Q: The target is guanylate kinase from Bacteroidota: MSLGSSQCLIITAPSGAGKSTLIKALMANYPALFQFSISATTRSPRQGEVNGQHYHFLSSEAFKAAQAENAFLEWEEVYSGLFYGTLRSEVSRIQNNGAIPLFDIDVNGGLSLQQKIDPKPLSIFIKPPSKDVLEQRLISRKTESAESLRDRLARYDYEISQETSFDYVIVNDDLDRASRELFTLIDKHFAC

The starting minibinder is: QVFEYYEDLKNDPDVEILSVKIEKRGSNHELLIAIYELDGKKYKAEYLEEHPGVYLLVNQRELQ

Folding the sequences together gives this model.
């Protein structure tokens, strides 16, 4: 039995840091070790979505009952009548499958979940090589006003300032290098 | 006409995006608010981010 084998894994990043590419590499290198937490929502499924795969689709009444029973690690109303939440039962579901729960989540969500999951998750902050790379990516999209761009860059500054609140920081400067660093941490903490 | 995904709205050749604003909603979501013109009419569409870069329509109305 490995120490820390009951830990969950949090991978977090500022918007635009390239987290999804590293997570794909992680899942390919450890094909049975991790399973993603499946969020609950009050929205209706869209064509092609499957309950228990894409989301746990709950009625408003069921979501309210789950709130009253303290069934969520966290929940938010993100638009009028639209709720999203992370069920506590996702941790036990994934662990009962013999896997490690993986939370792919933004910086504030990562800060929150670290306080709410016991034992404390292993947390990894993915950082882009520079703010200039992020700024160039946002400008090249040509989708938003200069004011909106400034707001997103200020949010990036806030999110980077939070890196010391997580167990490890990985700079996503080169996929192969960043992936090897990530795999080393996984091997160390989960005794693969 | 209704564009369920923002990417479809953005890439439609007949749509003119007039403005885009992105607002943080809670810890895990962004709301994208687009004002656009199609066939001489202006619309306000609101999209919620479900996955990085994937924005799903949650409301739309014609302006004026």
């Amino acid at each position: 039995m490995s120490l820390g084998s009951s830990q969950c894994l949090i991978i977090t990043a500022p918007s635009g840091a390239g987290k999804s590419t590293l997570i794909k590499a992680l899942m390919a290198n450890y094909p049975a070790l991790f399973q993603f937490s499946i969020s609950a929502t009050t929205r209706s499924p869209r064509q092609g979505e499957v309950n228990g795969q894409h989301y746990h689709f709950l009625s408003s009444e069921a979501f309210k009952a789950a709130q009253a029973e303290n069934a969520f690690l966290e929940w938010e109303e993100v638009y009028s009548g639209l709720f999203y939440g992370t069920l506590r039962s996702e941790v036990s579901r994934i662990q009962n499958n013999g896997a490690i729960p993986l939370f792919d989540i933004d910086v504030n969500g990562g800060l929150s979940l670290q306080q709410k999951i016991d034992p404390k998750p292993l947390s990894i902050f993915i950082k882009p090589p520079s703010k200039d790379v992020l700024e160039q990516r946002l400008i090249s999209r040509k989708t938003e006003s200069a004011e909106s761009l400034r707001d997103r860059l200020a949010r990036y500054d806030y999110e980077i300032s939070q890196e010391t609140s997580f167990d490890y920081v990985i700079v996503n400067d080169d996929l192969d290098r960043a992936s090897r660093e990530l795999f080393t941490l996984i091997d160390k903490h989960f005794a693969c | 006409q209704v564009f369920e995904y923002y990417e479809d709205l953005k890439n439609d050749p007949d749509v003119e995006i007039l403005s885009v604003k992105i607002e943080k909603r809670g810890s895990n979501h962004e709301l994208l608010i687009a004002i656009y013109e199609l066939d001489g009419k202006k619309y306000k569409a609101e999209y919620l981010e479900e996955h990085p870069g994937v924005y799903l329509l949650v409301n739309q109305r014609e302006l004026q």

A: All structures and outcomes here are computed predictions, not assay measurements.

Q: Binder Ile22, on strand 1, rests against target Glu144 and makes a backbone hydrogen bond to Ser148, while loop residue His51 grazes target Tyr55. Is Ile22Trp with His51Leu deleterious to binding?

A: Yes, it is predicted to be deleterious, so the starting design remains the current lead. The variant cannot be placed reliably on the target. Tryptophan may be too bulky here, though either edit could be responsible.

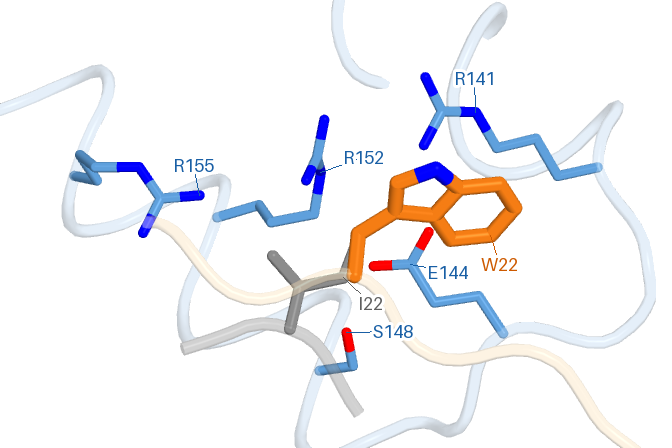
Ile22Trp near target Glu144 and Ser148, with the old side chain gray, the new one orange and target residues blue. These views use one predicted model apiece and draw its polar contacts as dashes; a bond that most other predictions lack is treated as absent in the text.

Q: Binder loop residue Pro52 has no stable contact, and Leu56, on strand 4, lies against target Arg43 and Arg46. Tighter or looser binding after Pro52Glu and Leu56Phe?

A: Tighter, in the prediction, and both edits carry forward. Glu52 hydrogen-bonds to target Ser20, and Phe56 meets the same arginines. A flat ring may suit their flat guanidinium groups, but the new hydrogen bond could also explain the gain.

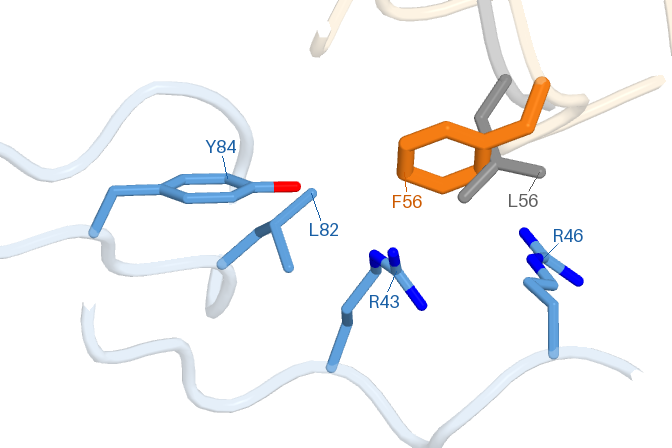
Leu56Phe beside target Arg43, Arg46, Leu82 and Tyr84.

Q: Binder loop residue Ser27 hydrogen-bonds to target Glu76, and Leu31, on strand 2, contacts target Tyr79. Is Ser27Trp with Leu31Asn enhancing, neutral or detrimental for affinity?

A: Detrimental to computed affinity, so neither is kept. Trp27 touches target Glu74, Glu76, Gly109 and Ser112 without serine's hydrogen bonds, while Asn31 leaves Tyr79 and only brushes target Val78. The added bulk probably fails to repay those losses.

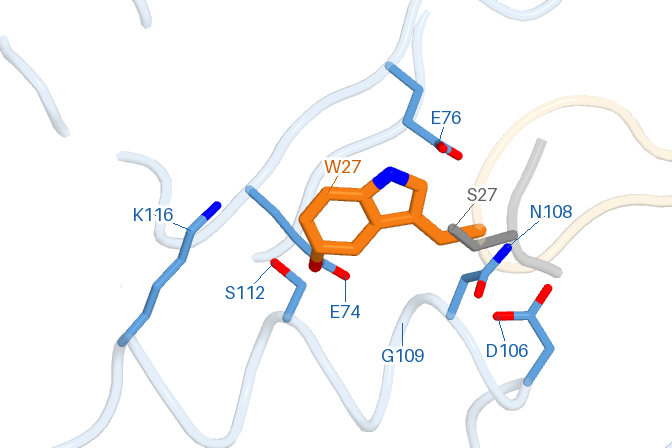
Ser27Trp among target Glu74, Glu76, Gly109 and Ser112.

Q: Binder loop residue Glu4 forms a salt bridge with target Arg46. Lys24, on strand 1, forms one with target Asp106 and lies against the like-charged Arg155. Does Glu4Asp with Lys24Arg bind better or worse than the current lead?

A: Neither; predicted binding is about the same, and the lead stands. Arg24 stays beside Arg155, but the salt bridges disappear, as do hydrogen bonds from binder Ile22 and Asn28. These interactions may contribute little overall.

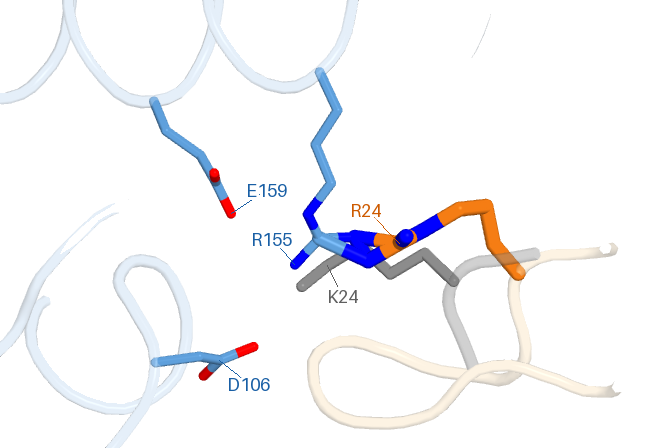
Lys24Arg near target Asp106, Arg155 and Glu159.

Q: Binder Glu50, on strand 3, sits against target Arg43, Tyr55 and Tyr84, with a salt bridge to Arg43 and a hydrogen bond to Tyr84. The target's like-charged Glu49 is close by. Is Glu50Lys deleterious?

A: Yes, modelled binding suffers, and Glu50 stays. No dependable bound arrangement emerges. A positive charge facing Arg43 likely costs more than any attraction to target Glu49 returns.

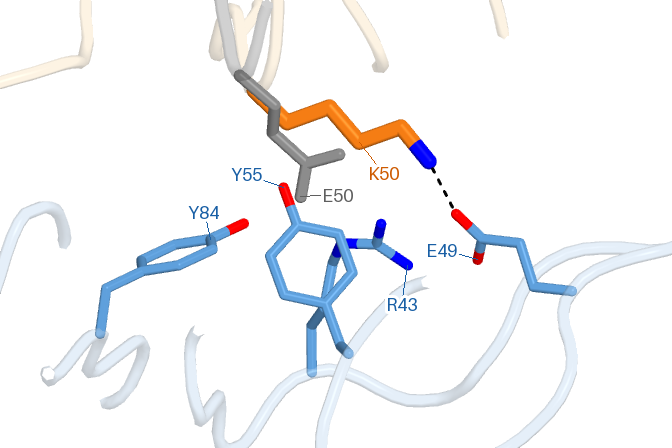
Glu50Lys with target Arg43, Glu49, Tyr55 and Tyr84.

Q: With binder Leu31 against target Tyr79 and Glu50 in that same arginine and tyrosine site, is binding tighter or looser after Leu31Pro and Glu50Ile?

A: Far looser, as predicted, and both are discarded. The new contacts are uncertain. Proline may disrupt strand 2, since it lacks a backbone amide hydrogen, and isoleucine cannot replace glutamate's polar bonds.

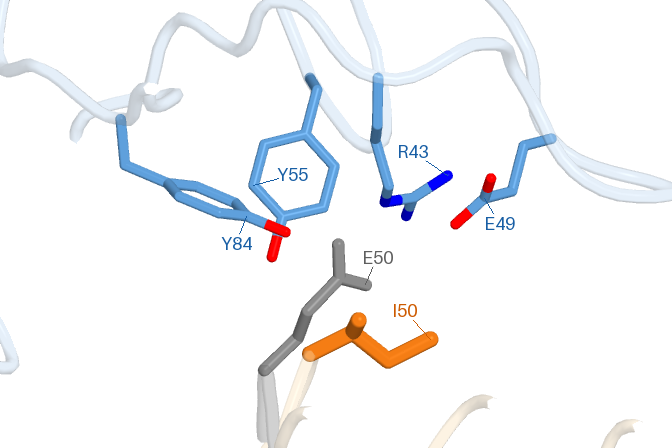
Glu50Ile, overlaid on the earlier design's pose, near target Arg43, Tyr55 and Tyr84.

Q: The binder's own Glu49, on strand 3, has no consistent target contact. How would you classify Glu49Gln: enhancing, neutral or detrimental?

A: Enhancing for predicted affinity, so this becomes the current lead. Gln49 has no regular partner either, and the contacts do not explain the gain.

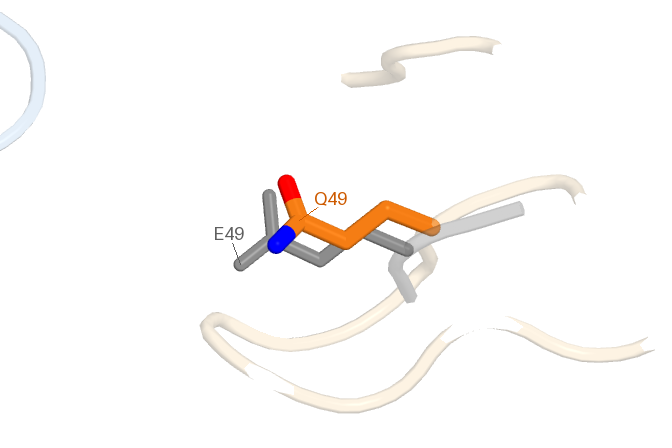
Glu49Gln on the binder, with no target residue near enough to draw.

Q: Binder His29, on strand 2, rests on target Val78 and Tyr84, while Glu50 bonds to target Arg43, Tyr55 and Tyr84. I'm considering ordering His29Thr with Glu50Met. Does it bind better or worse than the current lead?

A: Much worse; expected binding drops sharply, and neither is kept. The complex has no trustworthy geometry. Methionine lacks the carboxylate this site seems to favor, and threonine may be too short to cover histidine's patch.

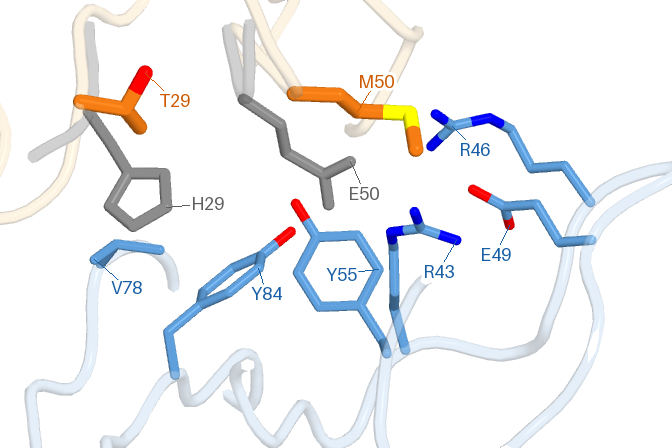
Glu50Met and His29Thr, overlaid on the earlier design's pose, near target Arg43, Tyr55, Val78 and Tyr84.

Q: On binder strand 3, Glu46 touches and hydrogen-bonds to target Tyr79, and Leu48 nestles against target Val78 and Tyr84. Is Glu46Lys with Leu48Glu deleterious?

A: Yes, severely so in the prediction, and the lead is unchanged. The binder's placement is unresolved. Putting a charge on a largely nonpolar patch is probably costly, and lysine may forfeit the Tyr79 hydrogen bond.

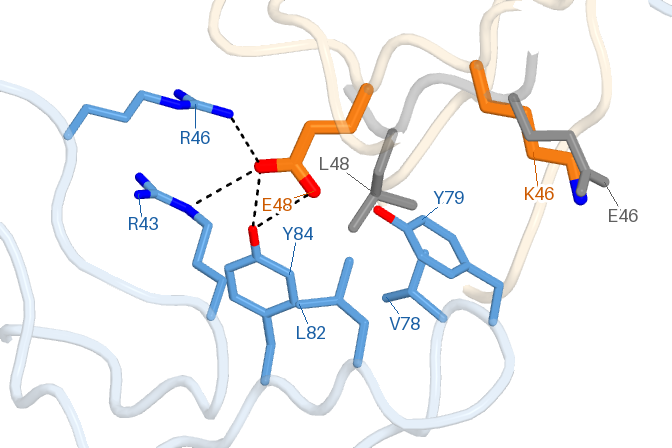
Leu48Glu and Glu46Lys near target Val78, Tyr79 and Tyr84.

Q: Binder Glu30, on strand 2, forms a salt bridge with target Arg152, and Val58, on strand 4, touches target Tyr79. Tighter or looser after Glu30Tyr and Val58Leu?

A: Tighter, as modelled, and both join the current lead. Tyr30 lies against Arg152, and Leu58 reaches target Leu82 as well as Tyr79, although binder Asn59 loses touch with Tyr79. Broader packing from either edit may be the reason.

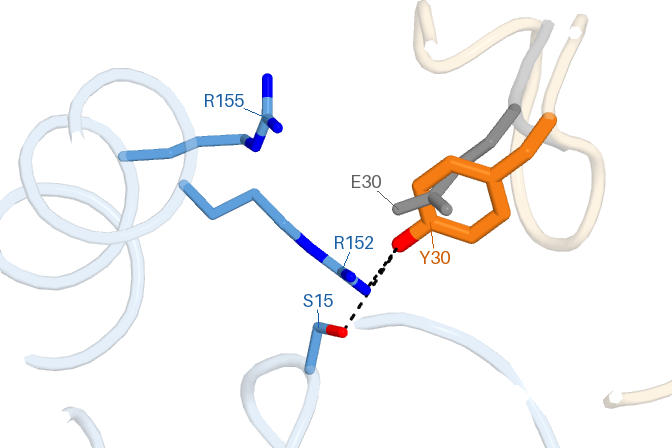
Glu30Tyr beside target Ser15, Arg152 and Arg155.

Q: Binder Val20, on strand 1, has no lasting contact in the current lead. Is Val20Ile enhancing, neutral or detrimental?

A: Neutral for computed affinity, so valine stays. Ile20 makes a backbone hydrogen bond to target Ser145, which apparently adds little.

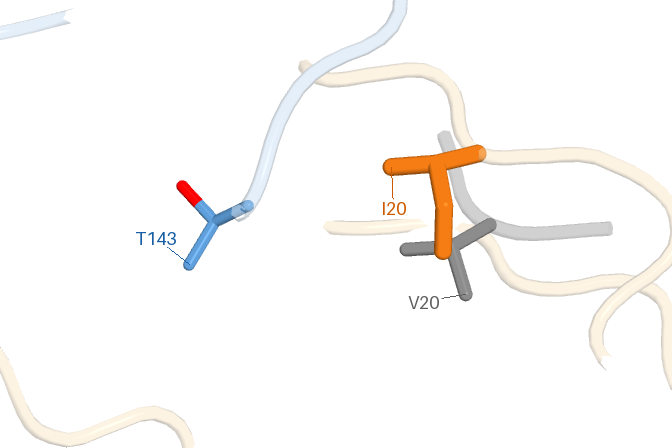
Val20Ile near target Thr143.

Q: Binder loop residue Val2 also lacks a stable target partner. Would a Val2Ile variant bind better or worse than the current lead?

A: Neither; it is predicted to be about the same and is not adopted. Ile2 remains unengaged, and a new backbone hydrogen bond from binder Gly26 to target Glu76 brings no evident benefit.

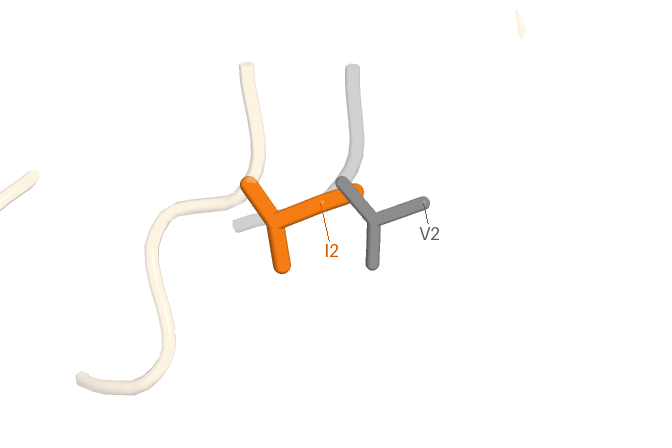
Val2Ile, with no target residue close enough to show.

Q: Binder Ile22 now only skims target Thr143, Glu144 and Ser148, and loop residue Val54 has no regular contact. Is Ile22Gln with Val54Pro deleterious?

A: No, it is predicted to be advantageous, and both carry forward. Gln22 touches and hydrogen-bonds to Ser148, Pro54 has no settled partner, and binder Glu50 loses its packing against target Arg43. Glutamine may suit this polar surface, while proline may stiffen the loop; their shares cannot be separated.

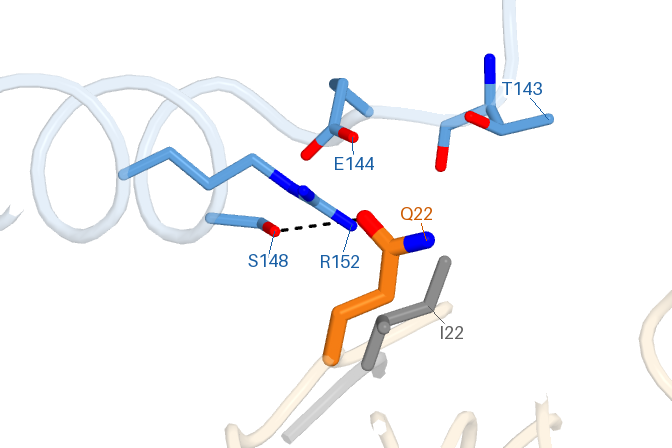
Ile22Gln with target Thr143, Glu144, Ser148 and Arg152.

Q: Binder Glu46 still touches and hydrogen-bonds to target Tyr79, and Phe56 covers target Arg43 and Arg46. Tighter or looser after Glu46Ile and Phe56Leu?

A: Looser, by prediction, so the lead holds. Ile46 touches Tyr79 without the hydrogen bond, Leu56 retains only Arg46, and binder Leu48 leaves target Val78. These losses seem to outweigh new contacts from binder Tyr30 to target Ser15 and binder Asn59 to Tyr79.

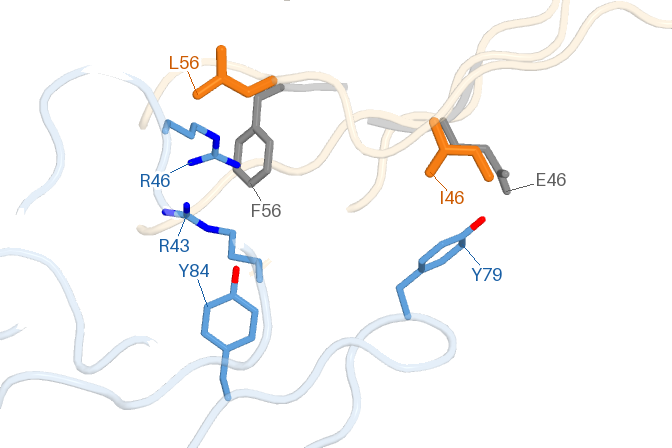
Phe56Leu and Glu46Ile near target Arg43, Arg46 and Tyr79.

Q: On binder strand 1, Glu16 has no persistent contact and Val20 now grazes target Ser145. Would you class Glu16Lys with Val20Ile as enhancing, neutral or detrimental?

A: Neutral for modelled affinity, and neither is retained. Lys16 finds no stable partner and Ile20 merely grazes Ser145, suggesting that both positions are peripheral.

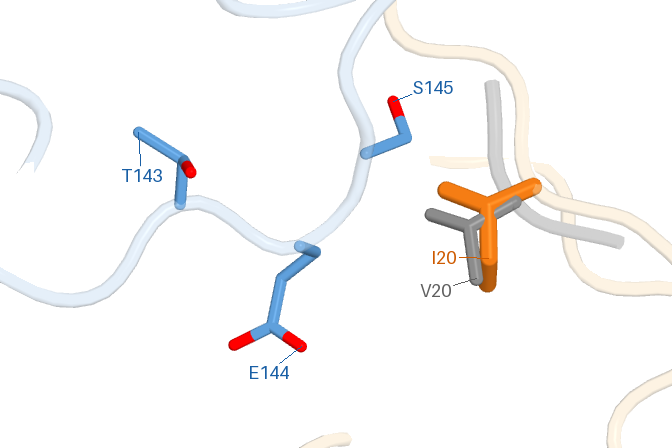
Val20Ile beside target Thr143, Glu144 and Ser145.

Q: Binder Phe56 contacts target Arg43 and Arg46, and Leu58 contacts target Tyr79 and Leu82. If I order Phe56Tyr with Leu58Val, does it bind better or worse than the current lead?

A: Worse; predicted binding drops, and both are set aside. Tyr56 keeps only Arg46, and Val58 only Tyr79. Binder Gln22 also shifts its hydrogen bonding from target Ser148 to Thr143 and Arg152. Reduced packing at either edited position is a plausible cause.

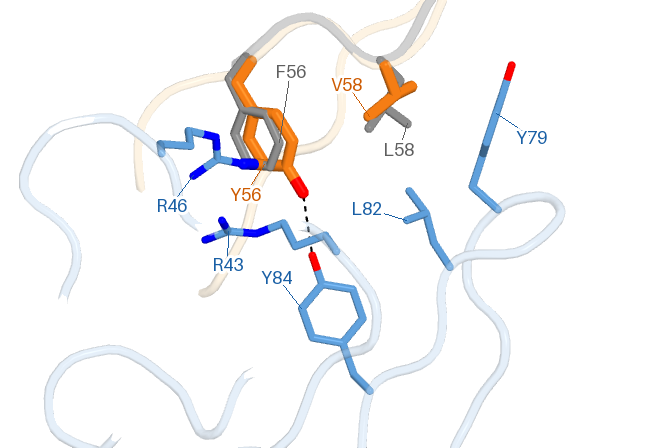
Phe56Tyr and Leu58Val near target Arg43, Arg46, Tyr79 and Leu82.

Q: Which design is best overall?

A: The one combining Ile22Gln, Glu30Tyr, Glu49Gln, Pro52Glu, Val54Pro, Leu56Phe and Val58Leu. Its interface is modelled with confidence, and its predicted binding is far better than the starting design's. Its sequence is: QVFEYYEDLKNDPDVEILSVKQEKRGSNHYLLIAIYELDGKKYKAEYLQEHEGPYFLLNQRELQ

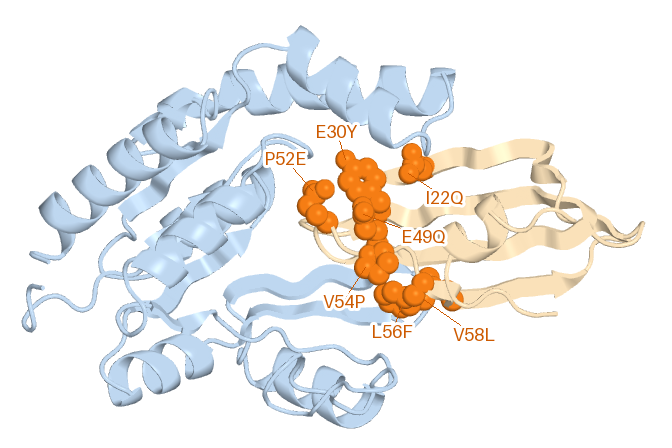
The whole final complex, with the target pale blue, the binder pale orange and side chains that differ from the start as orange spheres.

Q: What does this target want from a binder?

A: The predictions favor glutamate at binder position 50, which in the best design pairs with target Arg43 and Arg46 and hydrogen-bonds to Tyr55 and Tyr84. Every variant replacing it fares worse, though only lysine is tested alone. Against the same arginines, they favor phenylalanine at binder position 56.

The target patch of Val78, Tyr79, Leu82 and Tyr84 appears to prefer packing from binder His29 and leucines at 31, 48 and 58, with a hydrogen bond from Glu46. Elsewhere, the favored design has polar Gln22 and Ser27 bonding to target Ser148 and Glu76 respectively, aromatic Tyr30 on target Arg152, and acidic Glu52 now paired with target Arg141. Most of these preferences come from paired edits and remain inferences, whereas binder Gln49 helps on its own without a steady contact.

The predictions argue against losing the carboxylate at binder position 50, and more tentatively against a charge at 48, proline or asparagine at 31, tryptophan at 22 or 27, and smaller side chains at 56 or 58.